Biochemist: The target is a secretion system C-terminal sorting domain-containing protein from the Chryseobacterium group.

Target sequence: MSAQTVFTQWNFDASPSPVATSTGVGTITLIGGVVENTQTTGTTACNCPYVNGNPNTGKAYTTKTYPAQDTASGTAGIQFSVSTVGVSAISASVDVYGSNTASKYVQVQYTTDGSTWINVTATPTSLAPSTWSTVATNLPATAGNNANFALRVVSVFDPANNTSYSAIGTTSTYASGGALRFDNVTVYNGTLAVSDVNGTKVNLVKNTNVGNAILFGAKANVLIVNVNGQVVKSAAVTDGTSLDVSSLAKGMYIVTGSVNGEKVSQKIIKN

Starting minibinder: NSESEADRRRYNALVDQYERLERELRRVQRRSRRRSAAGRRQDRREIERLLEQLDELEQEMEEVFDRLLERLQ

Structural biologist: All the structures and binding effects here are computed rather than measured.

Biochemist: Is predicted binding worse or better with L72A?

Structural biologist: Better, so it becomes the running best. Near the end of binder helix 2, alanine rests against target Asn228 just as leucine does. The extra bulk seems unnecessary, though the contacts don't explain the gain.

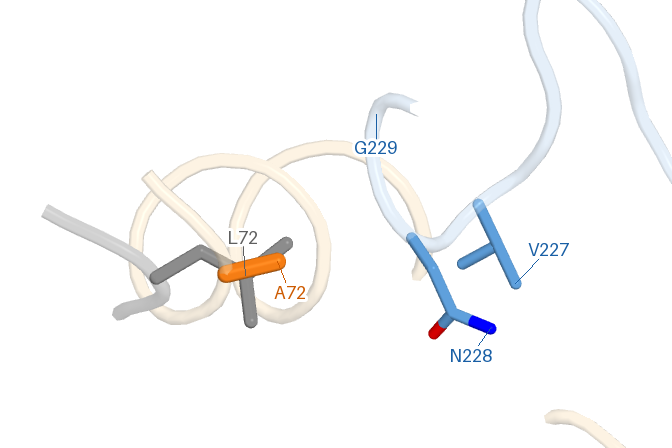
L72A near target Val227, Asn228 and Gly229, with the old side chain gray, the new orange and target residues blue. The close-ups each come from a single predicted structure, whose polar contacts are dashed; a bond that most other predictions lack is treated as absent in the text.

Biochemist: Say whether E19S/L51E/L69F raises predicted binding.

Structural biologist: It does, and all three carry forward. Leu69 only grazes the target, whereas Phe69 lies against its Val225, Val227, Gly229 and Ile254, plausibly covering a hydrophobic patch. Glu51 adds hydrogen bonds to target Thr173 that a leucine side chain cannot make. On helix 1, Ser19 replaces a salt bridge to target Lys250 with a hydrogen bond. Their separate contributions are unknown.

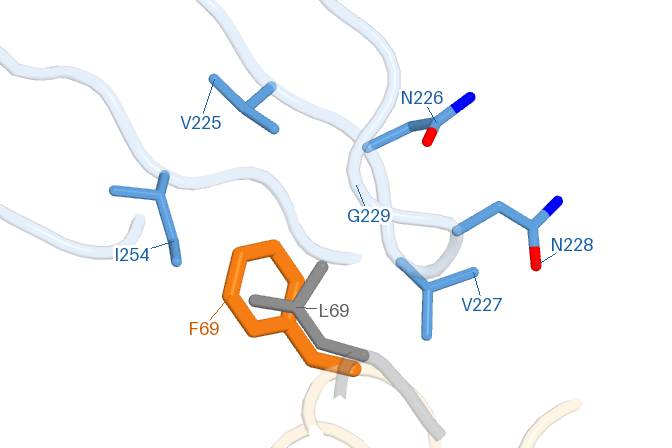
L69F beside target Val225, Val227, Gly229 and Ile254.

Biochemist: Is Y11E/E58D/V64F predicted to bind better, worse or the same as the running best?

Structural biologist: Worse. Glu11 keeps tyrosine's hydrogen bond to the target's Met252 backbone but leaves Val227. The shorter Asp58 loses its hydrogen bond to target Asn100 and its packing against Ile269. Phe64 gains contact with target Met252, apparently too little to compensate.

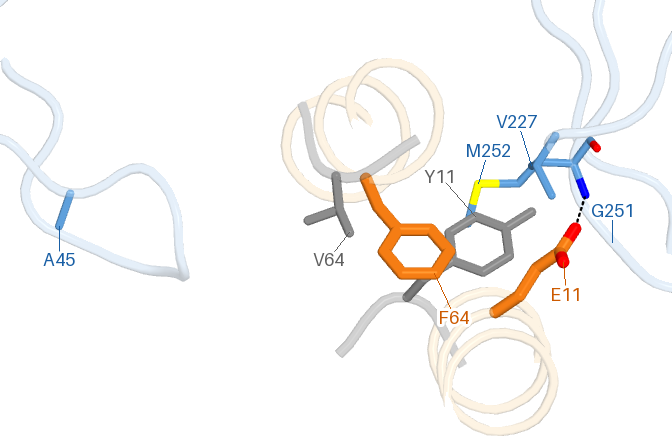
Y11E/V64F near target Val227, Gly251 and Met252.

Biochemist: Is modelled binding worse or better with Y18H?

Structural biologist: Neither; essentially unchanged, so tyrosine stays. Tyr18 lies against target Asn209, Ile269 and Asn271. Histidine keeps the Ile269 contact and hydrogen-bonds to Asn271, perhaps offsetting its smaller surface.

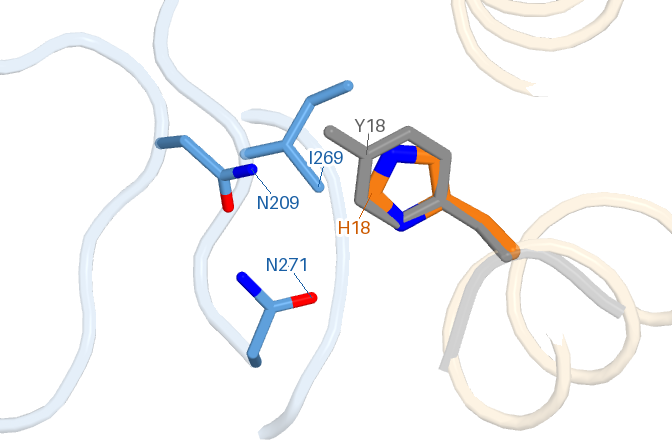
Y18H among target Asn209, Ile269 and Asn271.

Biochemist: Say whether Y18F/E56L/F65L improves predicted binding.

Structural biologist: It doesn't; it lowers it sharply. The complex cannot be modelled reliably, so only the old contacts offer clues. Phe65 spans target Val227, Met252 and Ile254, which leucine may cover poorly. Leu56 cannot keep glutamate's salt bridge to target Lys64, and Phe18 lacks tyrosine's hydroxyl. Any of these could contribute.

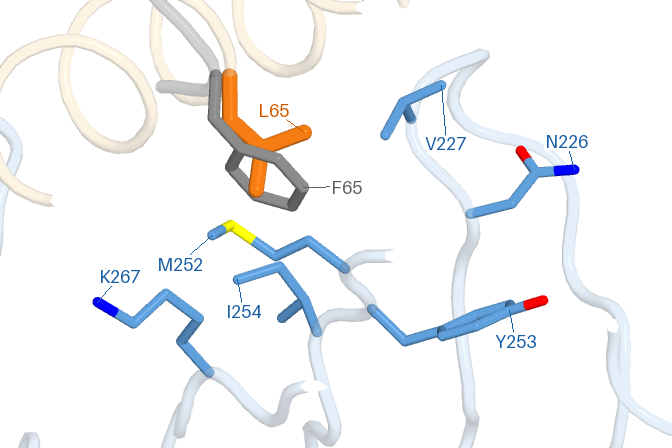
F65L with target Val227, Met252, Ile254 and Lys267.

Biochemist: Does Y11F/Y18D/A72K come out better, worse or the same in the predictions?

Structural biologist: Far worse. Without its hydroxyl, Phe11 touches target Met252 but loses the backbone hydrogen bond and the Val227 contact. Asp18 scarcely reaches target Ile269 and Asn271, while Lys72 still meets Asn228. Weakening both tyrosine sites on helix 1 is a likely cause.

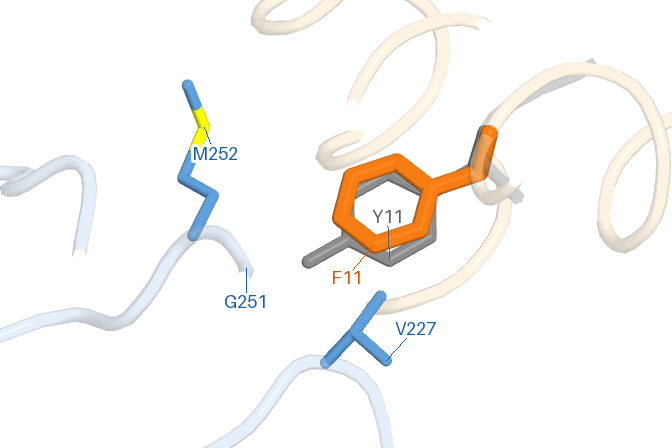
Y11F near target Val227, Gly251 and Met252.

Biochemist: Is expected binding worse or better with E22Y/E56H/M61Q?

Structural biologist: Worse. Tyr22 adds contact with target Asn209. His56 hydrogen-bonds to the target loop from Gln39 to Thr41, but gives up the Lys64 salt bridge. Gln61 keeps methionine's contact with target Met252 and loses Ile269; a polar amide may suit that greasy spot poorly.

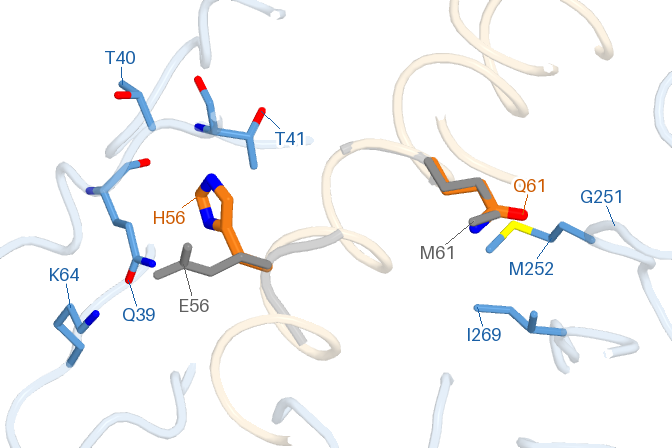
E56H/M61Q with target Gln39, Thr41, Lys64, Met252 and Ile269.

Biochemist: Say whether E22N/E52L/E60Q/M61I raises computed binding.

Structural biologist: It does, making this variant the running best. Asn22 adds a hydrogen bond to target Asn209, and Leu52 extends the packing from target Gly177 to Ala175. Where Glu60 rests on target Ala45, Gln60 hydrogen-bonds to Gln39 and the Thr41 backbone; amides can both donate and accept. Ile61 keeps a hydrophobic group on target Met252. The Ile269 contact at 61 and the Lys64 bridge vanish here too, so neither looks essential. No single substitution can take the credit.

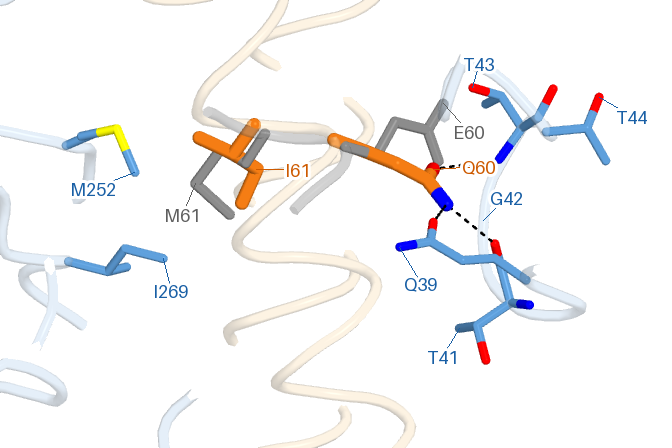
E60Q/M61I near target Gln39, Thr41 and Met252.

Biochemist: Against that running best, is R10K/Y18R/E62F/L68G predicted to be better, worse or the same?

Structural biologist: Much worse, with no dependable bound arrangement. Phenylalanine cannot replace Glu62's salt bridge to target Arg181. Glycine removes Leu68's packing on target Val227 and may loosen the helix. Arg18 displaces the ring from target Ile269, while Arg10 has little contact to lose. The culprit is unresolved.

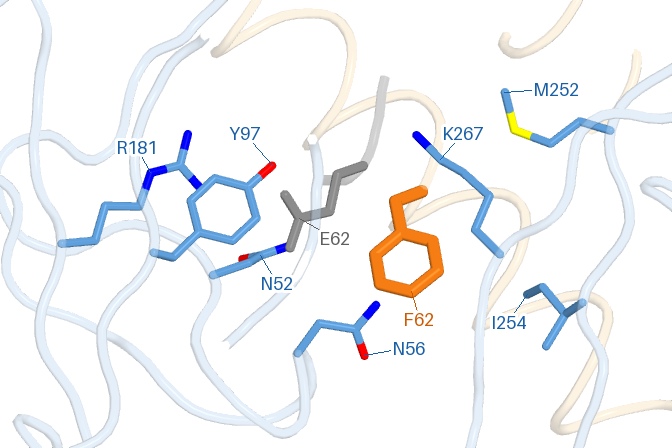
E62F beside target Arg181, Met252 and Lys267.

Biochemist: Is predicted binding worse or better with V15I?

Structural biologist: Neither, and valine stays. Both branched side chains sit against target Lys250 and Gly251, so the extra carbon seems to find nothing new.

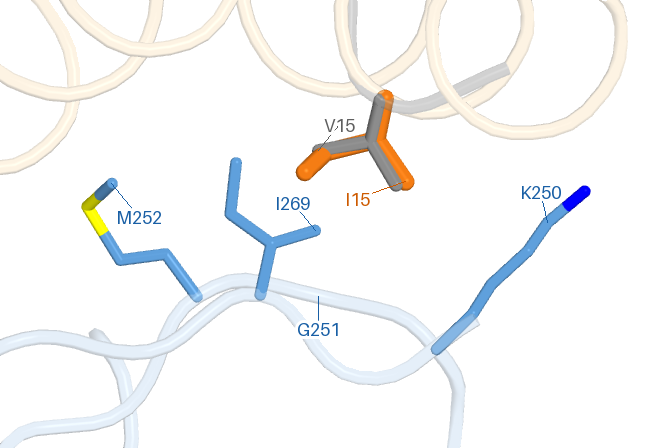
V15I against target Lys250 and Gly251.

Biochemist: Say whether R10K/L14M/N22Q/E63L strengthens modelled binding.

Structural biologist: It doesn't; it weakens it. Leu63 forfeits glutamate's salt bridge to target Lys59 and hydrogen bond to the Asn52 backbone. The longer Gln22 loses the hydrogen bond to target Asn209. Those polar losses seem the likelier cause, since binder positions 10 and 14 are marginal before and after.

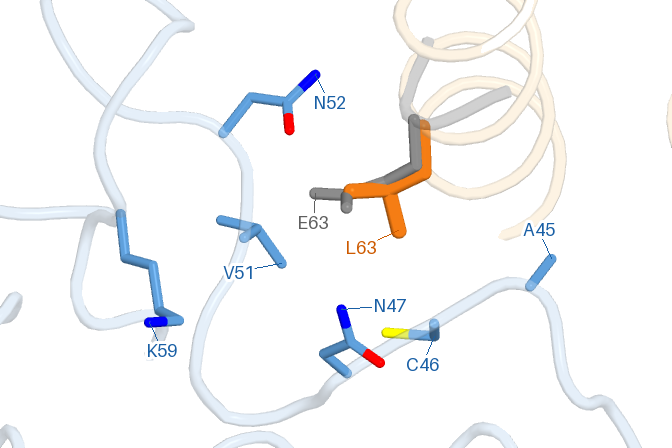
E63L near target Val51, Asn52 and Lys59.

Biochemist: Is R23S/Q53E/E56D/Q59E expected to bind better, worse or the same?

Structural biologist: About the same, so it isn't kept. Binder position 23 has no lasting contact either way, Glu53 still touches target Thr41, and Glu59 retains the contacts with target Gln39 and Val51. Asp56 loses hydrogen bonds to the loop's backbone but keeps one to target Thr41. Largely preserved contacts may explain the tie.

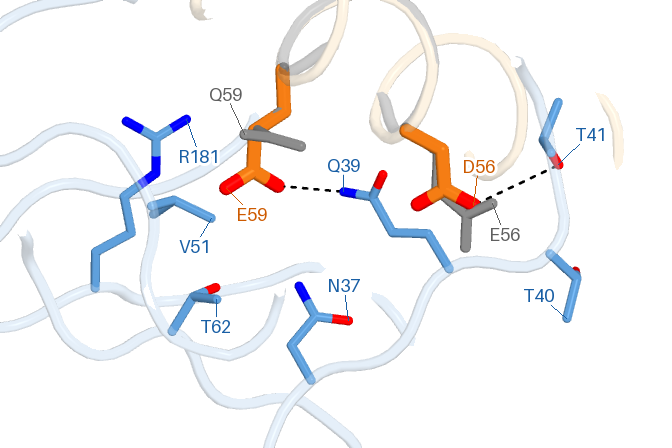
E56D/Q59E with target Gln39, Thr40, Thr41 and Val51.

Biochemist: Is computed binding worse or better with Q42R/E58Q/Q59M?

Structural biologist: Neither; the running best stands. Binder position 42 stays off the interface. Gln58 switches its hydrogen bond from target Asn100 to Ser130, still touching Ile269. Met59 trades the hydrogen bond to target Gln39 for packing there and on Arg181. These look like even exchanges.

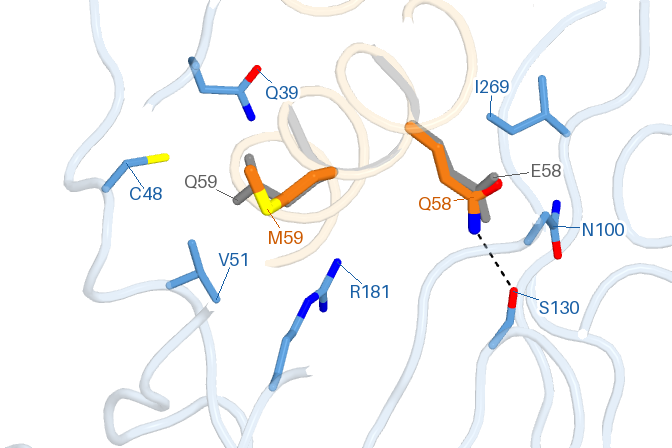
E58Q/Q59M near target Gln39, Asn100, Ser130 and Arg181.

Biochemist: Say whether E63K/F65L/D66Y/Q73E raises predicted binding.

Structural biologist: It doesn't; it falls steeply, and the binder has no trustworthy placement. Lys63 puts positive charge where glutamate pairs with target Lys59. Tyr66 removes the carboxylate that engages target Asn52, Asn56 and Lys267. Gln73 is peripheral to begin with. F65L again accompanies a collapse, which is suggestive, but it is never tested alone.

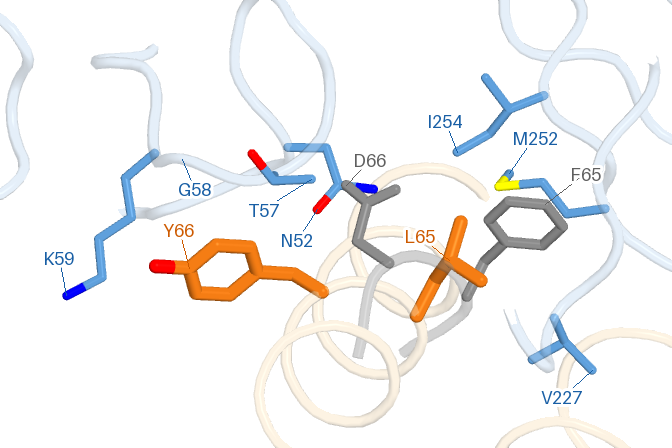
F65L/D66Y with target Asn52, Val227, Met252 and Ile254.

Biochemist: Is Q59M alone predicted to be better, worse or the same?

Structural biologist: About the same, so glutamine stays. Methionine loses the hydrogen bond to target Gln39, keeps Val51, and adds packing against Cys48 and Arg181. This site apparently accepts either polar or hydrophobic contact.

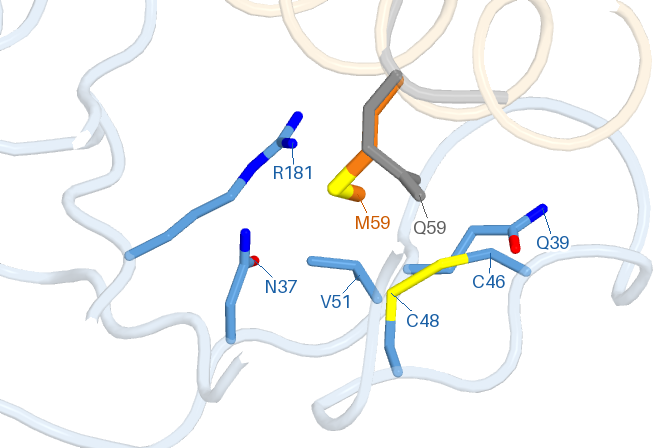
Q59M among target Gln39, Cys48, Val51 and Arg181.

Biochemist: Which design is best overall?

Structural biologist: The one carrying E19S/E22N/L51E/E52L/E60Q/M61I/L69F/L72A. Its interface is confidently modelled, and it is predicted to bind far better than the starting design.

Final sequence: NSESEADRRRYNALVDQYSRLNRELRRVQRRSRRRSAAGRRQDRREIERLELQLDELEQQIEEVFDRLFERAQ

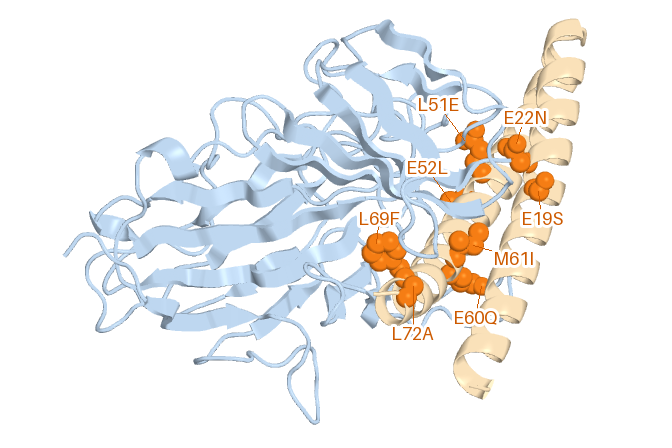
The final complex, with the target pale blue, the binder pale orange and side chains differing from the start as orange spheres.

Biochemist: What does this target want from a binder?

Structural biologist: The predictions favor hydrophobic cover over target Val225, Val227, Met252 and Ile254, supplied by binder Ile61, Phe65, Leu68 and Phe69, with a small residue at 72. Beside that patch, they favor binder carboxylates at 62, 63 and 66, facing target Arg181, Lys59 and Lys267 respectively. On helix 1, they favor Tyr11 against target Val227 and the Met252 backbone, and tyrosine or histidine at 18 against Ile269.

The target's polar loops seem to suit hydrogen-bonding partners: binder Asn22 at Asn209, Glu51 at Thr173, Glu56 and Gln60 at Thr41, and the never-varied Asp55 at Ser99 and Thr101. Binder positions 15 and 59 tolerate the alternatives tried.

The predictions argue against shrinking Phe65, replacing Tyr11, putting charge at 18, or removing the acids at 62, 63 and 66, although each warning rests on variants with several substitutions.